# Side-chain swaps in an antibody against the MopA Mop domain

An arginine stood out on a strand of the Mop domain of MopA, a molybdenum-pterin-binding protein from Rhodobacter capsulatus. Around it, threonines, glutamates and aliphatic side chains made up the site where the starting antibody Fv was modelled.

Target sequence: RTSNRNTLRCTVTRVTLGAVNAEVELALTDGHSLTAVITERSATEMGLAPGVEVFALIKASFVMLAA

Starting design: VH: EVQLVESGGGLVQPGGSLRLSCAASGFFIRHFSMNWVRQAPGKGLEWVGEIKSERDGSTTHYAESVKGRFTISRDDSKNSLYLQMNSLKTEDTAVYYCARELNLNIGPIPASQGFDPWGQGTTVTVSS VL: DIVMTQTPLSLSVTPGQPASISCKSSQSLVVSDKHTDLNWVLQKPGQSPQRLIYEVSKLSSGVPDRFSGSGSGTDFTLKISRVEAEDVGVYYCMQGIGSITFGQGTKLEIK

Every structure and outcome described here came from a model's prediction, and none from an experiment. HC and LC mark the antibody's heavy and light chains, and numbering is sequential along each chain shown.

The starting interface belonged to the heavy chain. CDR-H1 lay against target T13 and T29 to G31, while CDR-H3 ran along target V15 to L17 and reached P50. In CDR-H2, HC D56 formed a salt bridge with that arginine, target R14, and HC R55 paired with target E23 and E25. A script chose the swaps, applying each step to the best design so far.

## Step 1: HC R30K

HC R30, in CDR-H1, made a hydrogen bond to the backbone of target G31. The change to lysine was predicted to be about neutral for binding, and it was not kept.

Lysine only grazed target G31, and HC R55 lost its packing against target E25. The arginine's hydrogen bond may have been worth little, as is common where water can compete.

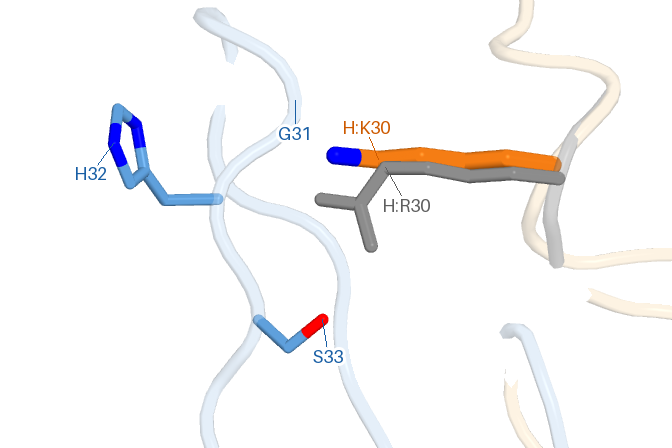
HC R30K beside target G31, H32 and S33, with the old side chain in gray, the new one in orange and target residues in blue. Each close-up shows one of several predicted models, with close polar atoms joined by dashes; the text goes by what most predictions agree on, which may be fewer bonds.

## Step 2: HC G107H

HC G107, in CDR-H3, shared a backbone hydrogen bond with target L17. Predicted affinity after G107H stood below that of the best design so far, so glycine stayed.

The histidine could not be placed reliably, leaving no contacts to explain the loss. Glycine allows backbone angles that other residues resist, and the loop may have needed that freedom.

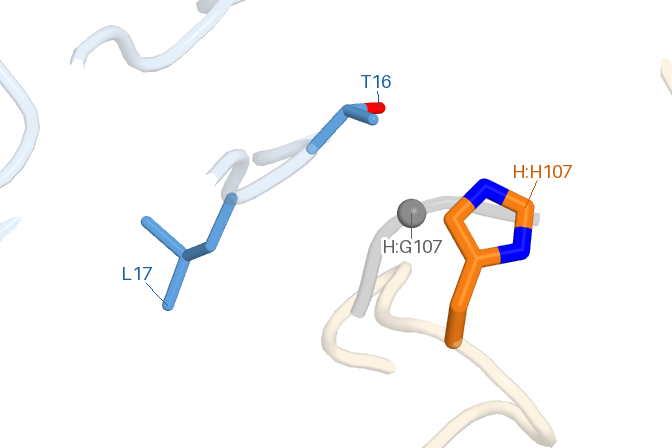
HC G107H with target T16 and L17.

## Step 3: HC H31S and HC Q113I

HC H31, in CDR-H1, rested against target T13 and hydrogen-bonded to the backbone of target G31. HC Q113, in CDR-H3, just brushed target A49 and P50. The double variant was expected to bind slightly less strongly and was set aside.

The positions of both new side chains were uncertain. Serine would cover less surface than histidine, but neither swap could be blamed alone.

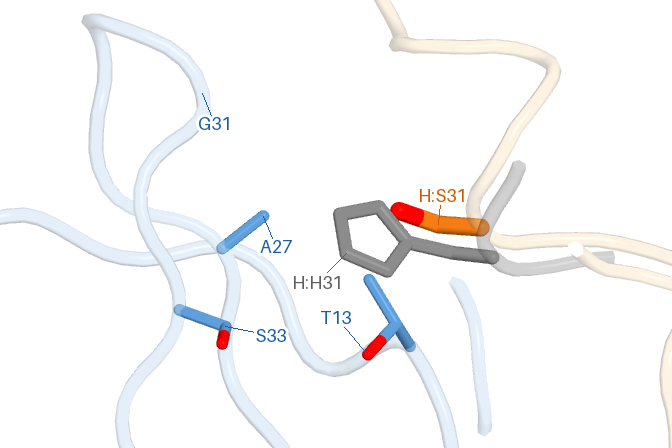
HC H31S with target T13, A27, G31 and S33.

## Step 4: HC N105F

HC N105, in CDR-H3, lay against target T16 and made backbone hydrogen bonds with target V15 and L17. My read on the prediction for N105F was a probable gain in affinity, and this became the best design so far.

Phenylalanine kept those contacts and also reached target R14. An aromatic ring can lie along an arginine's long side chain or face its charged tip, so this added packing plausibly supplied the gain, even though HC R55 no longer packed against target E25.

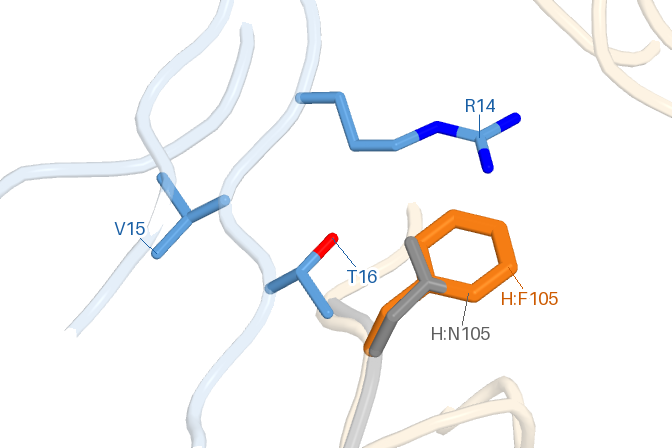
HC N105F with target R14, V15 and T16.

## Step 5: HC H31F and HC N103V

In the updated design, HC H31 leaned on target T13, while HC N103, in CDR-H3, scarcely reached target P50. The combined change was predicted to help binding, and both swaps were carried forward.

HC F31 spread across target T13, A27 and S33, whereas HC V103 remained at the fringe of target P50. Short side chains on neighbouring strands can offer a ring a shallow bed. That made HC F31 the likelier contributor, although the swaps were not tested separately.

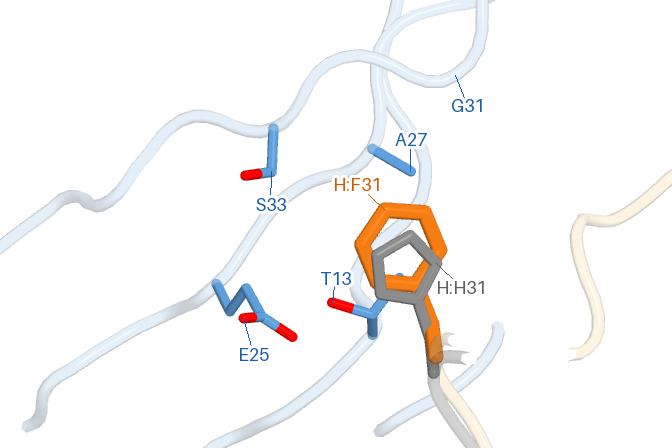
HC H31F with target T13, E25, A27, G31 and S33.

## Step 6: HC F28L and HC F105Y

HC F28, in CDR-H1, covered target T29, D30 and G31. HC F105 lay against target R14 and T16, its backbone bonded to V15 and L17. Computed affinity after the two swaps fell below that of the best design so far, and both phenylalanines stayed.

Leucine reached only target G31, while tyrosine preserved the contacts of HC F105. Reduced coverage of the target loop was the simplest explanation, but a cost from tyrosine's hydroxyl could not be excluded.

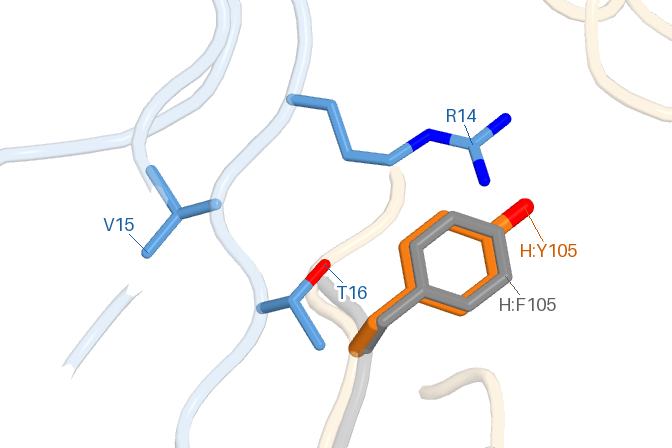
HC F105Y with target R14, V15 and T16.

## Step 7: HC F31W and HC S53W

HC F31 sat on target T13, A27 and S33, and HC S53, in CDR-H2, hydrogen-bonded to target R14. The variant with both tryptophans was predicted to bind far less strongly and was dropped.

HC W31 traded target S33 for G31, and HC W53 lost the hydrogen bond, merely skimming target R14. HC F28 came away from target T29 and D30, and the packing of HC R55 shifted from target R14 to E25. A salt bridge also appeared between LC K34 and target E40. The bulky rings seemed to have displaced their neighbours, though this step could not divide the cost between them.

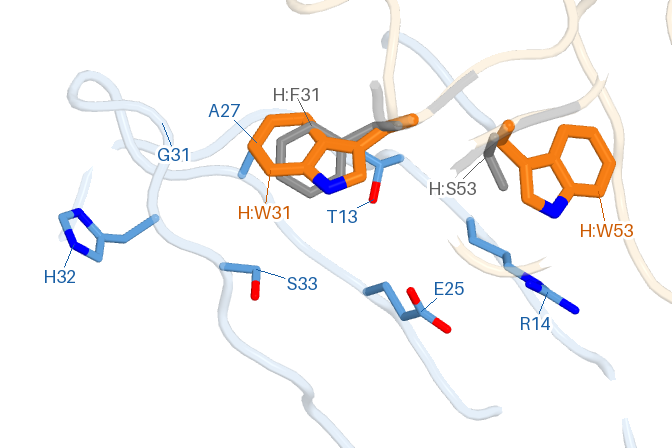
HC F31W and HC S53W with target T13, R14, E25, A27 and G31 to S33.

## Step 8: HC L102W

HC L102, in CDR-H3, nestled against target P50. I read the computed result for L102W as a probable large loss in affinity, and leucine was retained.

Tryptophan touched both target P50 and G51, but HC F28 lost contact with target T29. The larger ring may have nudged the antibody out of its fit, so reaching more of the target locally was a poor guide to the whole interface.

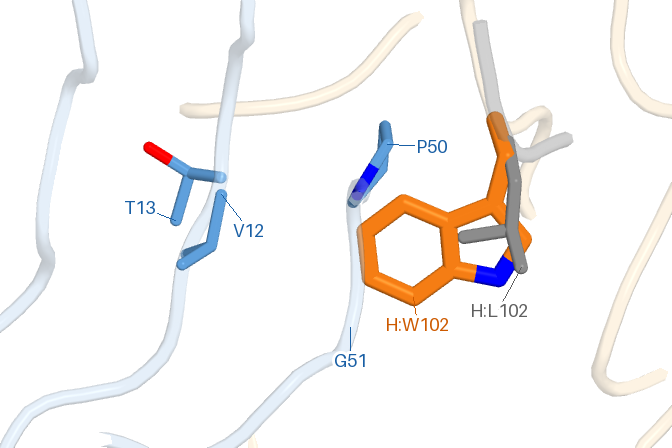
HC L102W with target V12, T13, P50 and G51.

## Step 9: HC G107Y

HC G107 still met target L17 through a backbone hydrogen bond. The G107Y change hurt modelled binding and was discarded.

Tyrosine preserved the bond and added contact with target T16, while LC K34 gained a salt bridge to target E40. These contacts did not explain the loss. Together with the histidine result, it suggested that the loop preferred glycine's flexibility or small size.

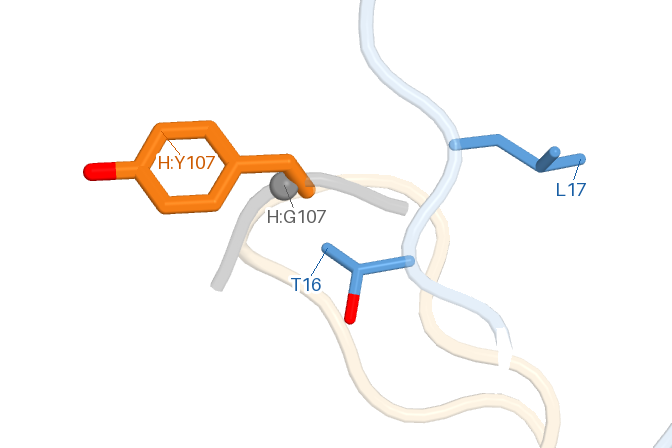
HC G107Y with target T16 and L17.

## Step 10: HC V103H

HC V103 made only glancing contact with target P50. Predicted affinity after V103H stood slightly above that of the best design so far, so histidine was carried forward.

Its contact with target P50 was just as faint, and the interface offered no clear reason for the small gain.

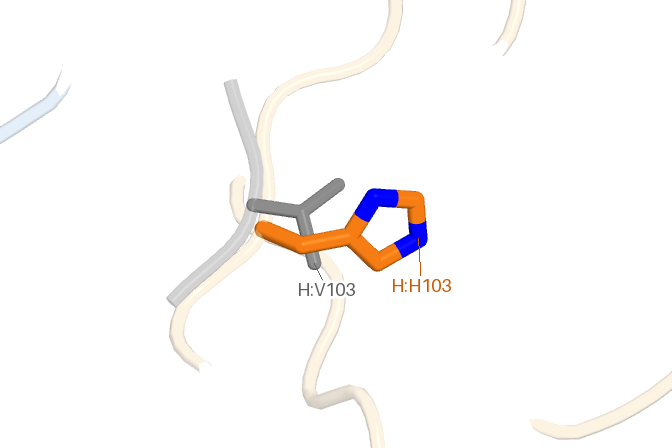
HC V103H, with no target residue near enough to be drawn.

## Step 11: HC F31W

HC F31 now lay across target T13, E25, A27 and S33. The single F31W variant was expected to bind far less strongly, and phenylalanine stayed.

Tryptophan held only target T13 and S33. HC F28 lost target T29, although HC R55 gained packing against target E25. Unlike step 7, this isolated the swap at HC position 31, and it suggested that the larger indole fitted poorly on a surface that suited a phenyl ring.

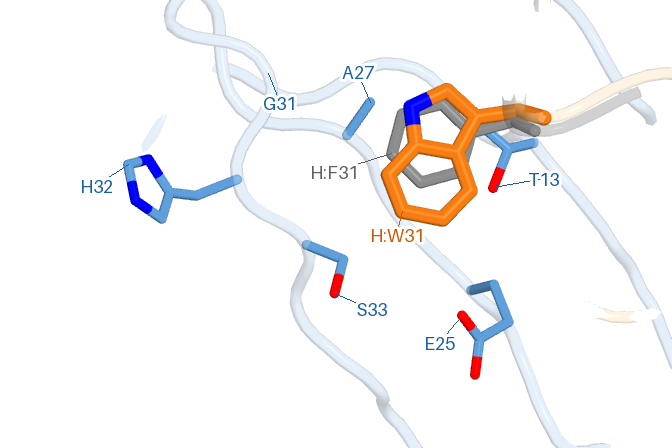
HC F31W with target T13, E25, A27 and G31 to S33.

## Step 12: HC L104F

HC L104, in CDR-H3, made hydrophobic contact with target V15 and L17. My read on the modelled L104F variant was a probable loss in affinity, so leucine remained.

Phenylalanine touched the same residues, leaving the cause unclear. A branched side chain may have meshed with this aliphatic patch better than a flat ring did.

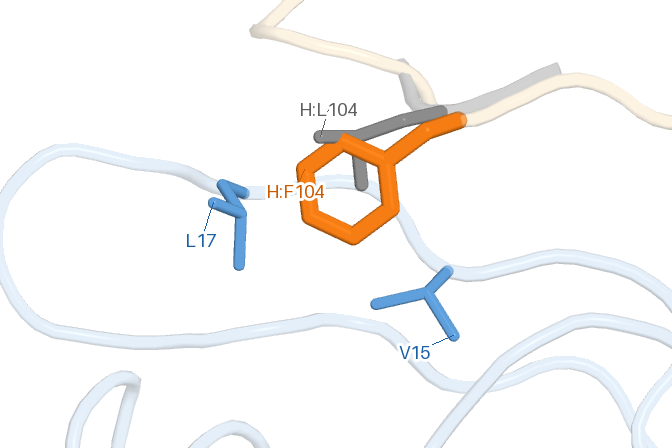
HC L104F with target V15 and L17.

## Step 13: LC H35F

LC H35, in CDR-L1, had no consistent contact with the target. The H35F change was roughly neutral for predicted binding and was not adopted.

Phenylalanine found no lasting partner either, so its extra hydrophobicity probably had nothing on the target to act on.

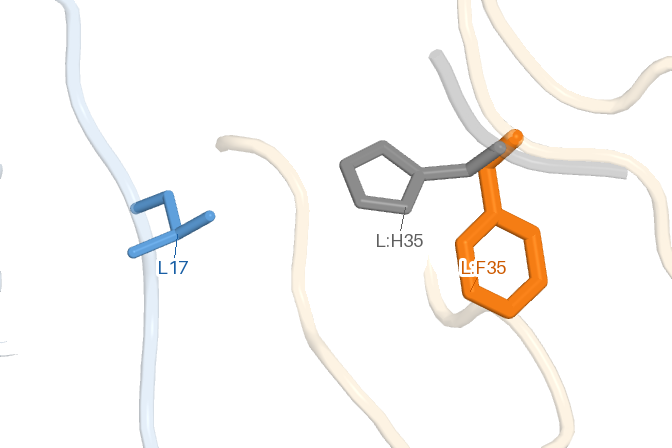
LC H35F with target L17.

## Step 14: HC F105M

HC F105 rested on target R14 and T16, with backbone hydrogen bonds to target V15 and L17. Computed affinity after F105M stood below that of the best design so far, and the ring was kept.

Methionine reached the same partners, but HC F31 lost target E25 and HC S53 lost its hydrogen bond to target R14. Since phenylalanine also outperformed asparagine here, a broad, rigid face may have supported the target arginine better than either alternative.

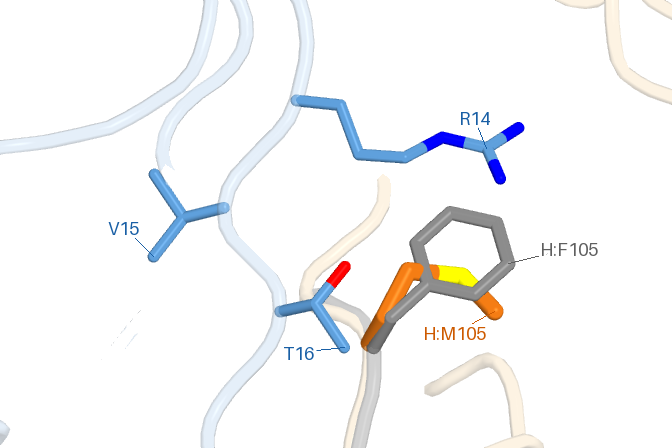
HC F105M with target R14, V15 and T16.

## The resulting design: HC H31F, N103H and N105F

The best design overall came from step 10 and carried HC H31F, N105F and N103H, the last by way of valine. Its predicted binding was far better than that of the start, with moderate confidence in the modelled interface.

Final design: VH: EVQLVESGGGLVQPGGSLRLSCAASGFFIRFFSMNWVRQAPGKGLEWVGEIKSERDGSTTHYAESVKGRFTISRDDSKNSLYLQMNSLKTEDTAVYYCARELHLFIGPIPASQGFDPWGQGTTVTVSS VL: DIVMTQTPLSLSVTPGQPASISCKSSQSLVVSDKHTDLNWVLQKPGQSPQRLIYEVSKLSSGVPDRFSGSGSGTDFTLKISRVEAEDVGVYYCMQGIGSITFGQGTKLEIK

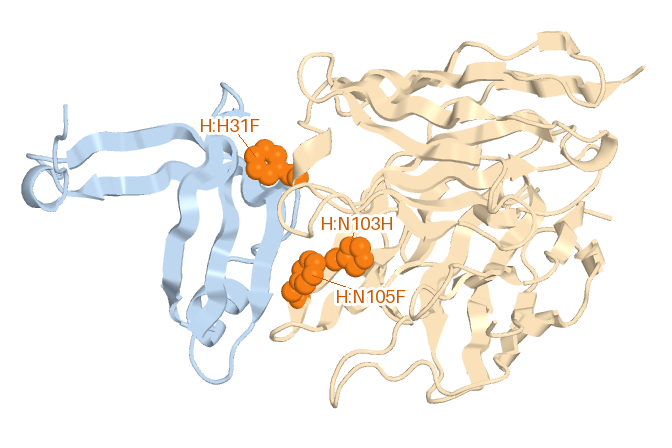
The whole final complex, with the target in pale blue, the antibody in pale orange and side chains that differ from the start as orange spheres.

## What this target wants from a binder

The predictions favored phenyl rings laid across the target's strands: HC F105 against target R14 and T16, and HC F31 over target T13, E25, A27 and S33. HC F28 appeared useful over target T29 to G31, though it was changed only in a paired swap. Leucine was preferred at HC 102, against target P50, and at HC 104, against target V15 and L17.

Polar contacts framed this packing. In the favored model, the backbone of HC F105 and G107 bonded to the target strand at V15 and L17, HC S53 and D56 engaged target R14, and HC R55 paired with target E23 and E25.

Above all, the predictions argued against excess bulk: tryptophan at HC 31 or 102, phenylalanine at HC 104, or a ring in place of HC G107. They favored side chains large enough to cover their patch of the target while leaving neighbouring contacts in place.